Client: These are the starting sequences. The target is ribosome-binding factor A from an unclassified Candidatus Omnitrophota bacterium.

Target: MGRIDRVNQEVKKEVSRVIFQELSDPRLSLVTITSVDVSRDLRNAKIKFSVLGEEKQIQAAQNALNSARGLIRKFVGKNVRMRYTPEINFEYDQSLASSARIDQTLQEIDDERQEDHSGNKEE

Starting minibinder, 91 residues: SPLEEDLERKKNFVQSLLDFGKEVAKVVLRQIKRKGKDELYADYSELEKIMKAAEDALNYAIANPTKDTYFEAYLNILAVMIAILEIIKGL

Folding the sequences together gives this model.
């Protein structure tokens, strides 16, 4: 594993940890950090995320991540050993995002749960 | 105590997320069959292994409750969600 790949994985794990252990923002509870791309000069990090949810939840997660960016960067600088602590930018992961297919899958779960017809619970 | 309450909240959250992932996986399997996407059965088999690992990690965290054990369970469940999204992308 090369040096930049190790840094990417360490930043990914630390950002995920901060979201899970250090932040209490409910908009972040379903956020998945899918990739980290730290520039070769270590000054910038592009961090991609996904959310299990619709466009509203995606926008809320984007806003929450942007608001927490400074705090997240502080923890990354503290706990990941790098020559520079990069500027952090959060971007929704379009390569994994198939919102229409995700919405359809979620709707099918809801439809299957509601196939239990009203009052018909007998064998 | 505040620590015990936080760990219980994390347990409930991680358990709920795993349960939801299992429900989504069932629908995904039915979609693979209905659409005749036989090439995705290998990916689904891999998803089953990842879900088993996530269940094992959660069971371990419940038996050994700390912030770190629940975080490891959480990471395993995120791998489940990524695997699910990859299969949905292929449907």
């Amino acid at each position: 594993m090369g040096r930049i790949d190790r840094v990417n994985q360490e930043v990914k794990k630390e950002v995920s940890r901060v979201i899970f252990q250090e932040l209490s923002d409910p908009r972040l509870s379903l956020v998945t950090i899918t990739s980290v791309d730290v520039s070769r000069d270590l000054r910038n990090a592009k961090i991609k995320f996904s959310v299990l949810g619709e466009e509203k939840q995606i926008q809320a997660a984007q806003n929450a991540l942007n608001s927490a960016r400074g705090l997240i960067r502080k923890f990354v600088g503290k706990n990941v050993r790098m020559r520079y602590t990069p500027e952090i930018n959060f971007e929704y992961d379009q390569s994994l995002a198939s919102s229409a297919r995700i919405d359809q899958t979620l709707q099918e779960i809801d439809d299957e749960r509601q196939e239990d017809h009203s009052g018909n619970k007998e064998e | 105590s505040p620590l015990e309450e936080d760990l219980e909240r994390k347990k409930n959250f991680v358990q709920s997320l795993l349960d939801f992932g299992k429900e989504v996986a069932k629908v995904v399997l039915r979609q693979i069959k209905r659409k005749g996407k036989d090439e995705l059965y290998a990916d689904y088999s891999e998803l089953e292994k990842i879900m088993k690992a996530a269940e094992d990690a959660l069971n371990y965290a419940i038996a050994n409750p700390t912030k770190d054990t629940y975080f490891e369970a959480y990471l395993n469940i995120l791998a489940v969600m990524i695997a699910i999204l990859e299969i949905i992308k292929g449907l």

How does the design sit?

Consultant: Every structure and binding effect here is a computer prediction, with nothing measured. The binder engages through helices 1 and 3. Its Lys10, Phe13, Val14, Tyr70, Phe71 and Tyr74 surround target Phe20. Further along helix 1, its own Phe20 meets target Leu52 and Leu106, and charged side chains pair with target Glu108, Glu112 and Arg113. Helix 3 runs past target Thr32 to the region around Leu96 and Ile102. Each mutant is compared with the reference, the best design so far.

Client: What do p.Val14Met and p.Lys67His do to the binder?

Consultant: The predicted effect is negative, so the starting design remains the reference. Val14 in helix 1 touches target Phe20, and the Lys67 backbone in helix 3 hydrogen-bonds to target Gln21. The longer methionine might crowd the ring, but the mutant cannot be placed reliably and neither mutation can be singled out.

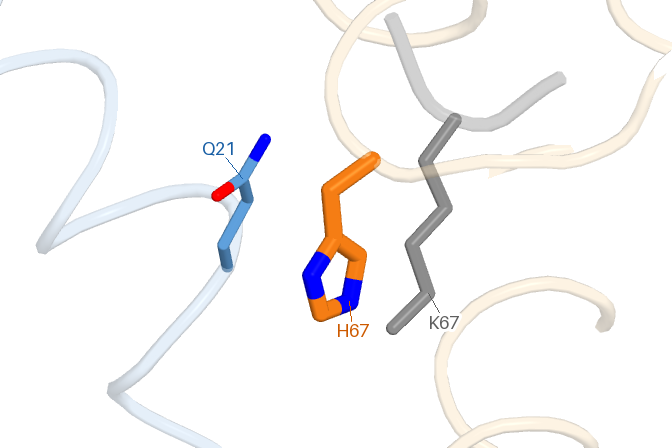
The p.Lys67His site near target Gln21, with the old side chain gray, the new one orange and target residues blue. Dashes in these pictures mark polar contacts in a single prediction; the text goes by what most predictions agree on, which may be fewer bonds.

Client: What about p.Phe13Lys in helix 1?

Consultant: Predicted affinity increases greatly, making this the reference. Phenylalanine lies against target Phe20 and Ser29, while lysine keeps only the Phe20 contact. Binder Phe20, Tyr74 and Lys89 pick up target Leu30, Ser16 and Leu96, respectively, although a Tyr74 hydrogen bond and the Met81 contact disappear. These shifts do not clearly explain so large a gain.

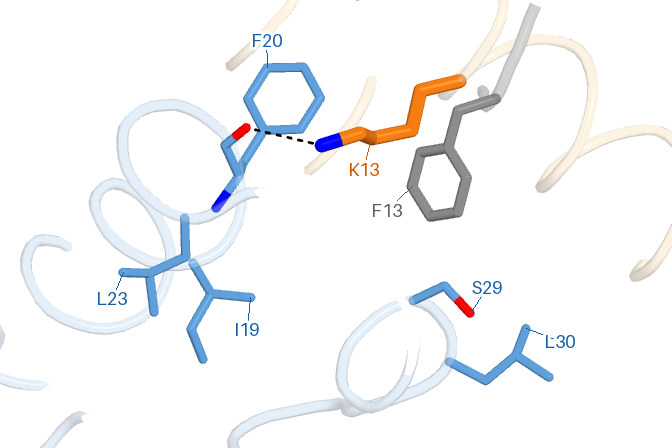
The p.Phe13Lys site with target Ile19, Phe20, Ser29 and Leu30.

Client: And p.Arg34Lys with p.Leu85Glu?

Consultant: The pair is predicted to destabilize the complex severely and is dropped. In the reference, Arg34 in helix 1 forms a salt bridge with target Glu108, and Leu85 in helix 3 nestles against target Leu96 and Ile102. No dependable binding mode emerges for the mutant. Burying a carboxylate among hydrophobic groups is a plausible cost, though the shorter lysine could contribute.

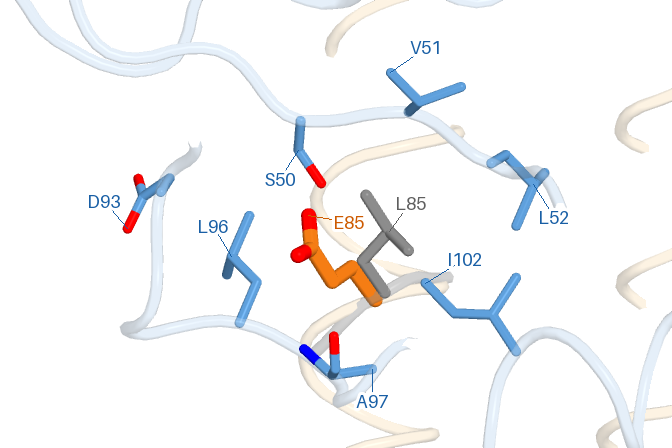
The p.Leu85Glu variant laid onto the earlier design's pose, near target Leu52, Leu96 and Ile102.

Client: How do p.Arg30Lys and p.Gln31Arg fare in helix 1?

Consultant: They are predicted to diminish binding sharply, so neither is kept. Lys30 makes a salt bridge with target Glu112, which arginine only grazes. Arg31 pairs with target Glu108 but gives up glutamine's hydrogen bond to target Thr105. Despite small gains elsewhere, the salt bridges from binder Glu23 to target Arg113 and binder Arg34 to target Glu108 vanish. The new charge pairs may simply come at the expense of existing ones.

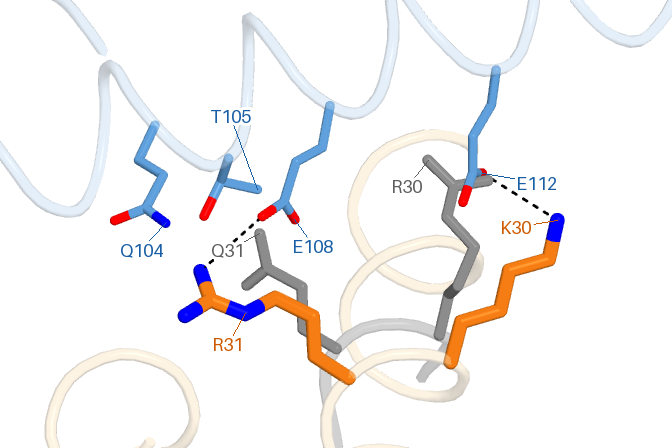
The p.Arg30Lys and p.Gln31Arg sites with target Thr105, Glu108 and Glu112.

Client: What happens with p.Leu78Tyr and p.Ile82Val in helix 3?

Consultant: Predicted affinity decreases steeply, and the reference stands. Both original residues rest on Thr32 in a target strand. The mutant's placement is uncertain, but enlarging one side chain while shortening the other may spoil their shared fit.

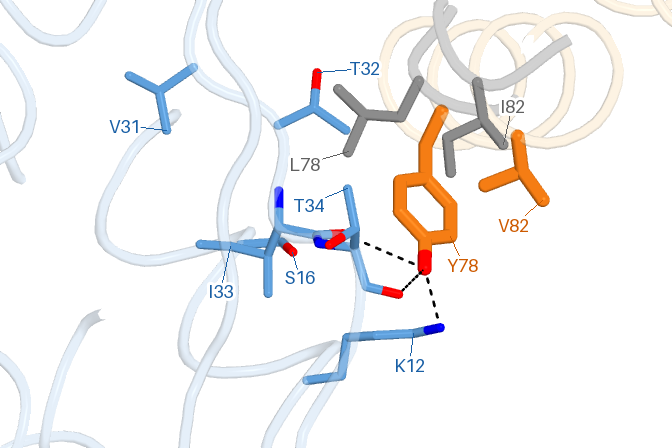
The p.Leu78Tyr and p.Ile82Val sites with target Val31, Thr32 and Thr34.

Client: What of p.Phe20His with p.Tyr74Pro?

Consultant: The predicted effect is strongly negative, and both are discarded. Binder Phe20 in helix 1 sits among target Leu30, Leu52 and Leu106, while Tyr74 in helix 3 meets target Ser16 and Phe20. The mutant has no trustworthy docked structure. Histidine is polar for a leucine patch and proline disrupts helices, so either could be responsible.

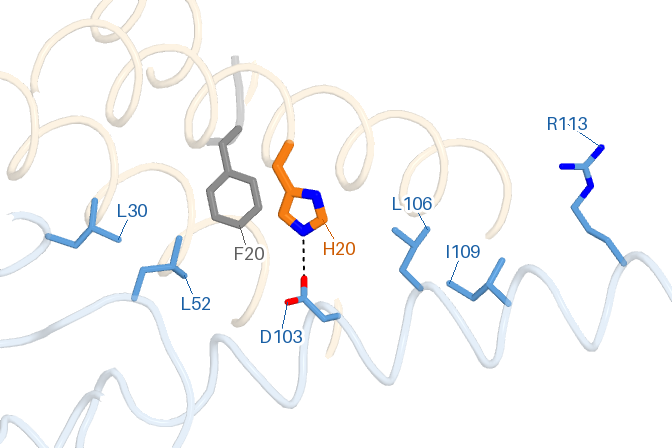
The p.Phe20His site with target Leu30, Leu52 and Leu106.

Client: And p.Asp6Tyr with p.Lys26Arg, both in helix 1?

Consultant: Together they are predicted to stabilize the complex and become part of the reference. Neither original residue holds a lasting target contact. Tyr6 now hydrogen-bonds to the backbone of target Gln21, and Arg26 forms a salt bridge with target Glu112. Binder Lys10 also trades its contact with target Gln21 for a hydrogen bond to the target Phe20 backbone. Longer reach may help at both sites, but the credit cannot be divided.

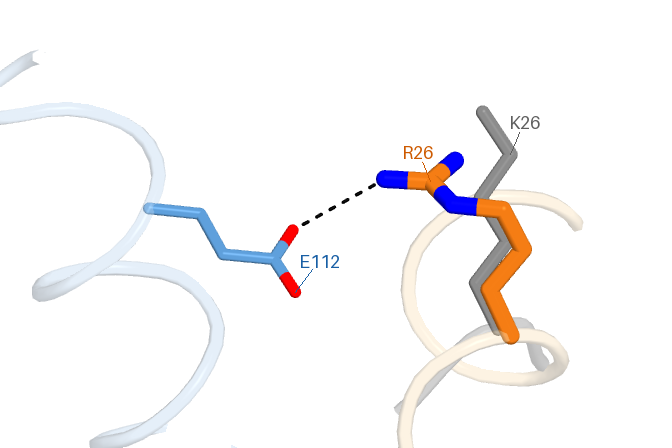
The p.Lys26Arg site with target Glu112.

Client: How about p.Tyr74Gln and p.Ile88Met in helix 3?

Consultant: Predicted affinity falls a long way, so these are left behind. In the reference, Tyr74 leans on target Phe20, and Ile88 fits against target Ala97, Arg101, Ile102 and Thr105. The mutant's position is unresolved. Losing the ring at 74 may matter, as with proline, but both replacements come with a second mutation.

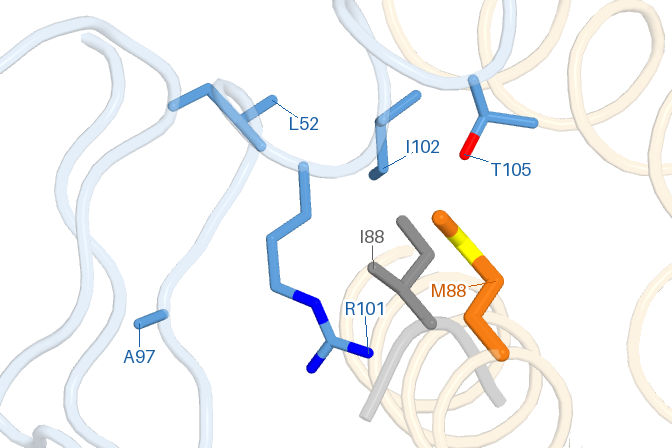
The p.Ile88Met site with target Ala97, Arg101, Ile102 and Thr105.

Client: What does p.Tyr70Phe do in helix 3?

Consultant: The predicted effect is neutral, and the reference is unchanged. Either ring contacts target Phe20, suggesting that the hydroxyl adds little.

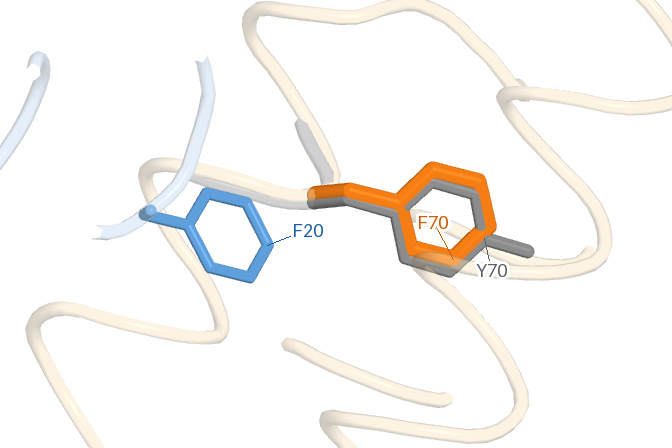
The p.Tyr70Phe site with target Phe20.

Client: And p.Tyr70Phe together with p.Met81Arg?

Consultant: This combination is predicted to boost binding, and both mutations enter the reference. Phe70 still meets target Phe20. Met81 in helix 3 touches target Leu52, whereas arginine lies along target Leu30 and hydrogen-bonds to Thr32 and the backbones of Ser29 and Val31. Binder Ile84 loses its contact with target Leu52. Since p.Tyr70Phe alone is neutral, Arg81 probably supplies the gain, its guanidinium group suiting the exposed backbone oxygens.

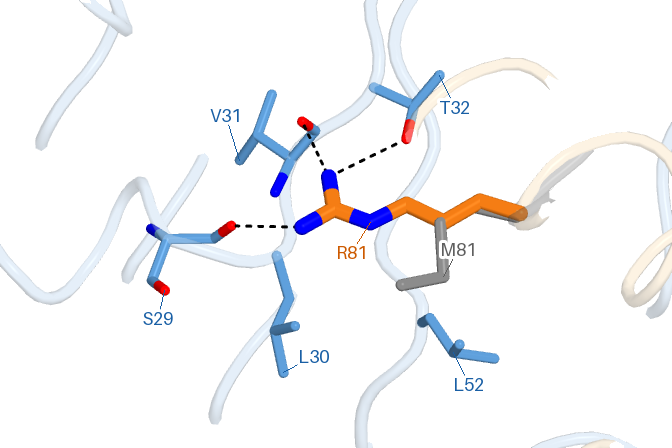
The p.Met81Arg site with target Ser29, Leu30, Val31, Thr32 and Leu52.

Client: What comes of p.Arg26Asn with p.Phe71Asp?

Consultant: They are predicted to destabilize the complex substantially and are not retained. Asn26 loses the salt bridge to target Glu112, and binder Arg30 loses its own to target Glu108. Phe71 in helix 3 spans target Lys13, Ser16, Arg17 and Phe20, but aspartate only touches target Arg17 and Gln21, hydrogen-bonding to the latter. That bond may be poor compensation for a broad ring, although this pair does not isolate the cause.

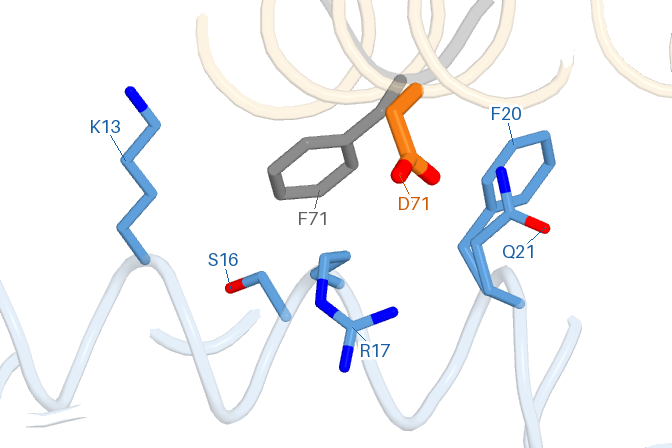
The p.Phe71Asp site with target Lys13, Ser16, Arg17, Phe20 and Gln21.

Client: How do p.Phe71Arg and p.Lys89Ile compare?

Consultant: A large decrease in affinity is predicted, so the reference holds. Besides removing the ring at 71, this replaces Lys89 in helix 3, which lies along target Ser95, Leu96 and Ala97 and hydrogen-bonds to the Ser95 backbone. No convincing complex is modelled. Arginine may be repelled by target Lys13 and Arg17, and isoleucine's side chain cannot donate a hydrogen bond.

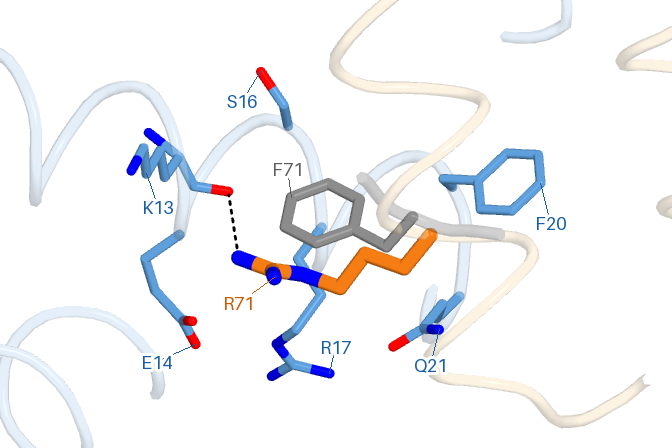
The p.Phe71Arg site with target Lys13, Ser16, Arg17 and Phe20.

Client: And p.Val24Lys with p.Phe71Glu?

Consultant: The predicted effect is heavily negative, and neither is carried forward. Val24 in helix 1 contacts target Leu52 and Ile109. Lysine keeps Leu52 and swaps Ile109 for Leu106, bringing charge to a hydrophobic surface. Glu71 touches target Arg17 and hydrogen-bonds to Gln21, but lets go of target Phe20. Binder Glu23 and Arg26 also lose their salt bridges, despite new packing elsewhere. Every charged replacement at 71 accompanies a large predicted loss, which suggests the ring matters, though none is tested alone.

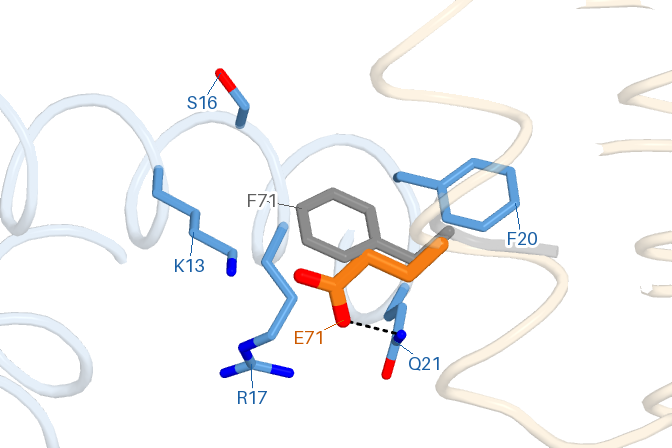
The p.Phe71Glu site with target Lys13, Ser16, Arg17, Phe20 and Gln21.

Client: What about p.Phe70Tyr and p.Leu85Phe?

Consultant: Predicted affinity is essentially unchanged, so the reference stays. Tyr70 preserves the contact with target Phe20. Phe85 keeps leucine's partners, target Leu96 and Ile102, and extends to Ser50, Val51 and Leu52. The site appears to have room for a larger hydrophobic group without rewarding it.

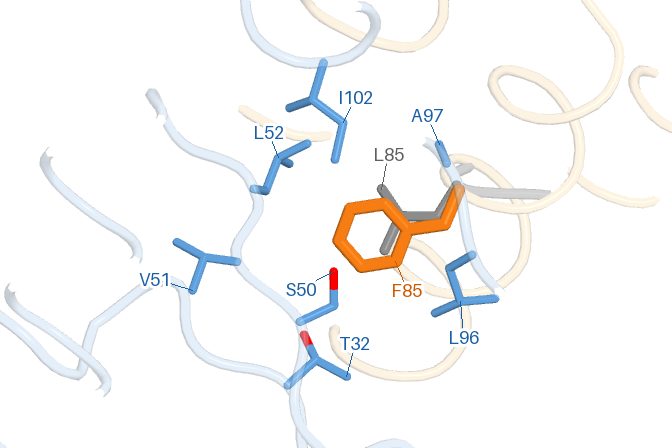
The p.Leu85Phe site with target Ser50, Val51, Leu52, Leu96 and Ile102.

Client: What is the effect of p.Leu17Tyr in helix 1?

Consultant: It is predicted to leave binding about the same and is not adopted. Leucine just brushes target Ser29 and Leu30, whereas tyrosine rests against Ser29 and hydrogen-bonds to its backbone. Some packing is added elsewhere, but binder Arg81 loses its hydrogen bond to target Thr32, so gains and losses may cancel.

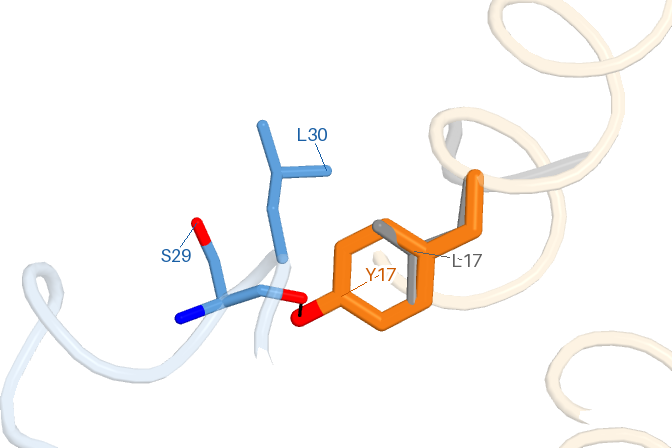
The p.Leu17Tyr site with target Ser29 and Leu30.

Client: And p.Glu72Gln in helix 3?

Consultant: The predicted stability of the complex hardly moves, and neither does the reference. Glu72 forms a salt bridge with target Lys13 in the starting design but is only marginally in contact by now. Glutamine makes no persistent contact, so there is apparently little to lose.

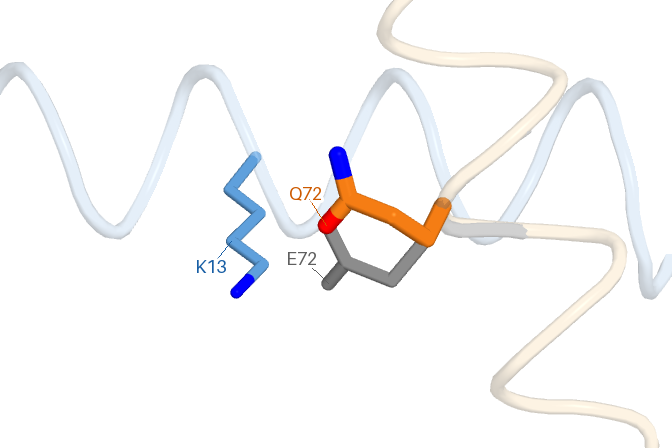
The p.Glu72Gln site with target Lys13.

Client: How do p.Arg26Gln and p.Leu91Gln fare?

Consultant: Their predicted effect is negligible, and they are set aside. At the binder's terminal position 91, either residue merely skims target Arg101. Gln26 gives up the salt bridge to target Glu112, and binder Arg30 loses its pairing with target Glu108. Those bridges therefore look dispensable, pointing to Asp71 as the likelier problem in the mutant with Asn26.

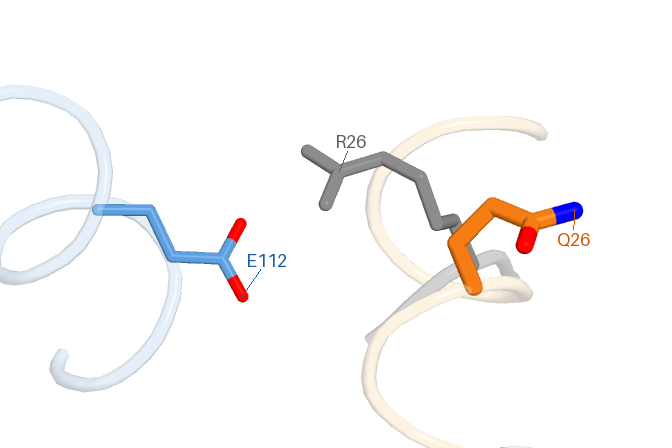
The p.Arg26Gln site with target Glu112.

Client: What about p.Lys13Tyr with p.Asp68Ser?

Consultant: No appreciable change in affinity is predicted, so the reference is kept. Binder Lys13 at this stage touches and hydrogen-bonds to target Ser29, while tyrosine lies against target Phe20 and Ser29 without that bond. Ser68 in helix 3 loses aspartate's faint contact with target Gln21, and the Arg26 salt bridge disappears. A ring at 13 thus seems tolerable here, so the earlier gain from lysine is hard to attribute to removing an aromatic group.

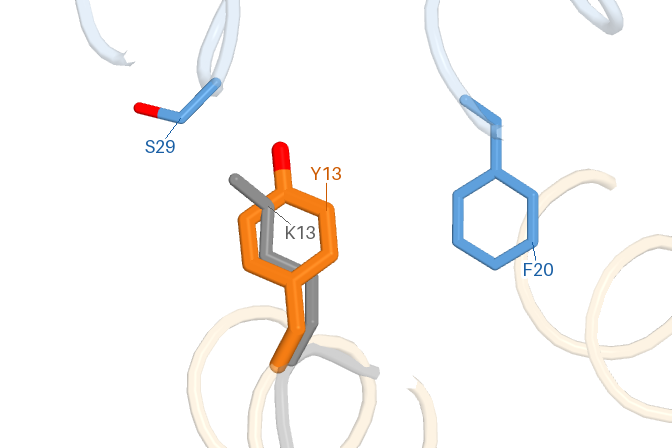
The p.Lys13Tyr site with target Phe20 and Ser29.

Client: Which design comes out best overall?

Consultant: The one carrying p.Asp6Tyr, p.Phe13Lys, p.Lys26Arg, p.Tyr70Phe and p.Met81Arg. Its predicted affinity is far higher than the starting design's, and its interface is modelled with confidence.

Final sequence: SPLEEYLERKKNKVQSLLDFGKEVARVVLRQIKRKGKDELYADYSELEKIMKAAEDALNYAIANPTKDTFFEAYLNILAVRIAILEIIKGL

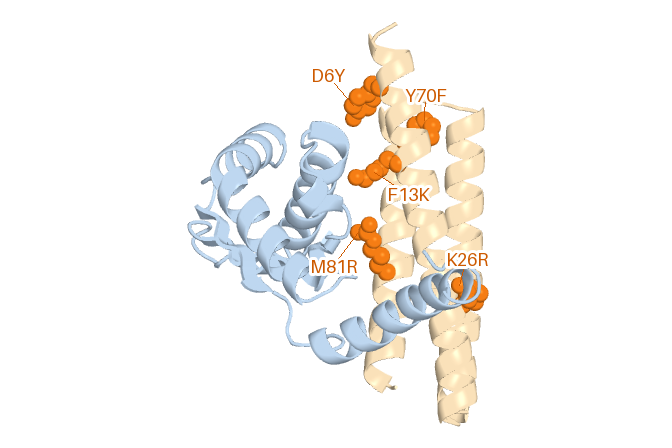
The whole final complex, with the target pale blue, the binder pale orange and side chains that differ from the start as orange spheres.

Client: So what does this target want from a binder?

Consultant: The predictions favor aromatic side chains around target Phe20: phenylalanine at binder position 71, tyrosine at 74 and either at 70. They also favor hydrophobic residues at binder 20 and 24 against target Leu52 and its neighbors, at 78 and 82 over target Thr32, and at 85 and 88 near target Leu96 and Ala97. Much of that evidence comes from paired mutations.

Among polar contacts, they favor binder Arg81 against the backbone of target Ser29 and Val31, and keeping Gln31 and Arg34 by target Glu108, Glu23 by target Arg113 and Lys89 by target Ser95. Binder Lys13 gives the largest predicted gain, although tyrosine later appears comparable. Tyr6 and Arg26 are favored as a pair, but the Arg26 salt bridge seems optional.

The predictions argue against charge at binder positions 24, 71 and 85, proline within helix 3, and giving up established packing or polar contacts just to add a new salt bridge.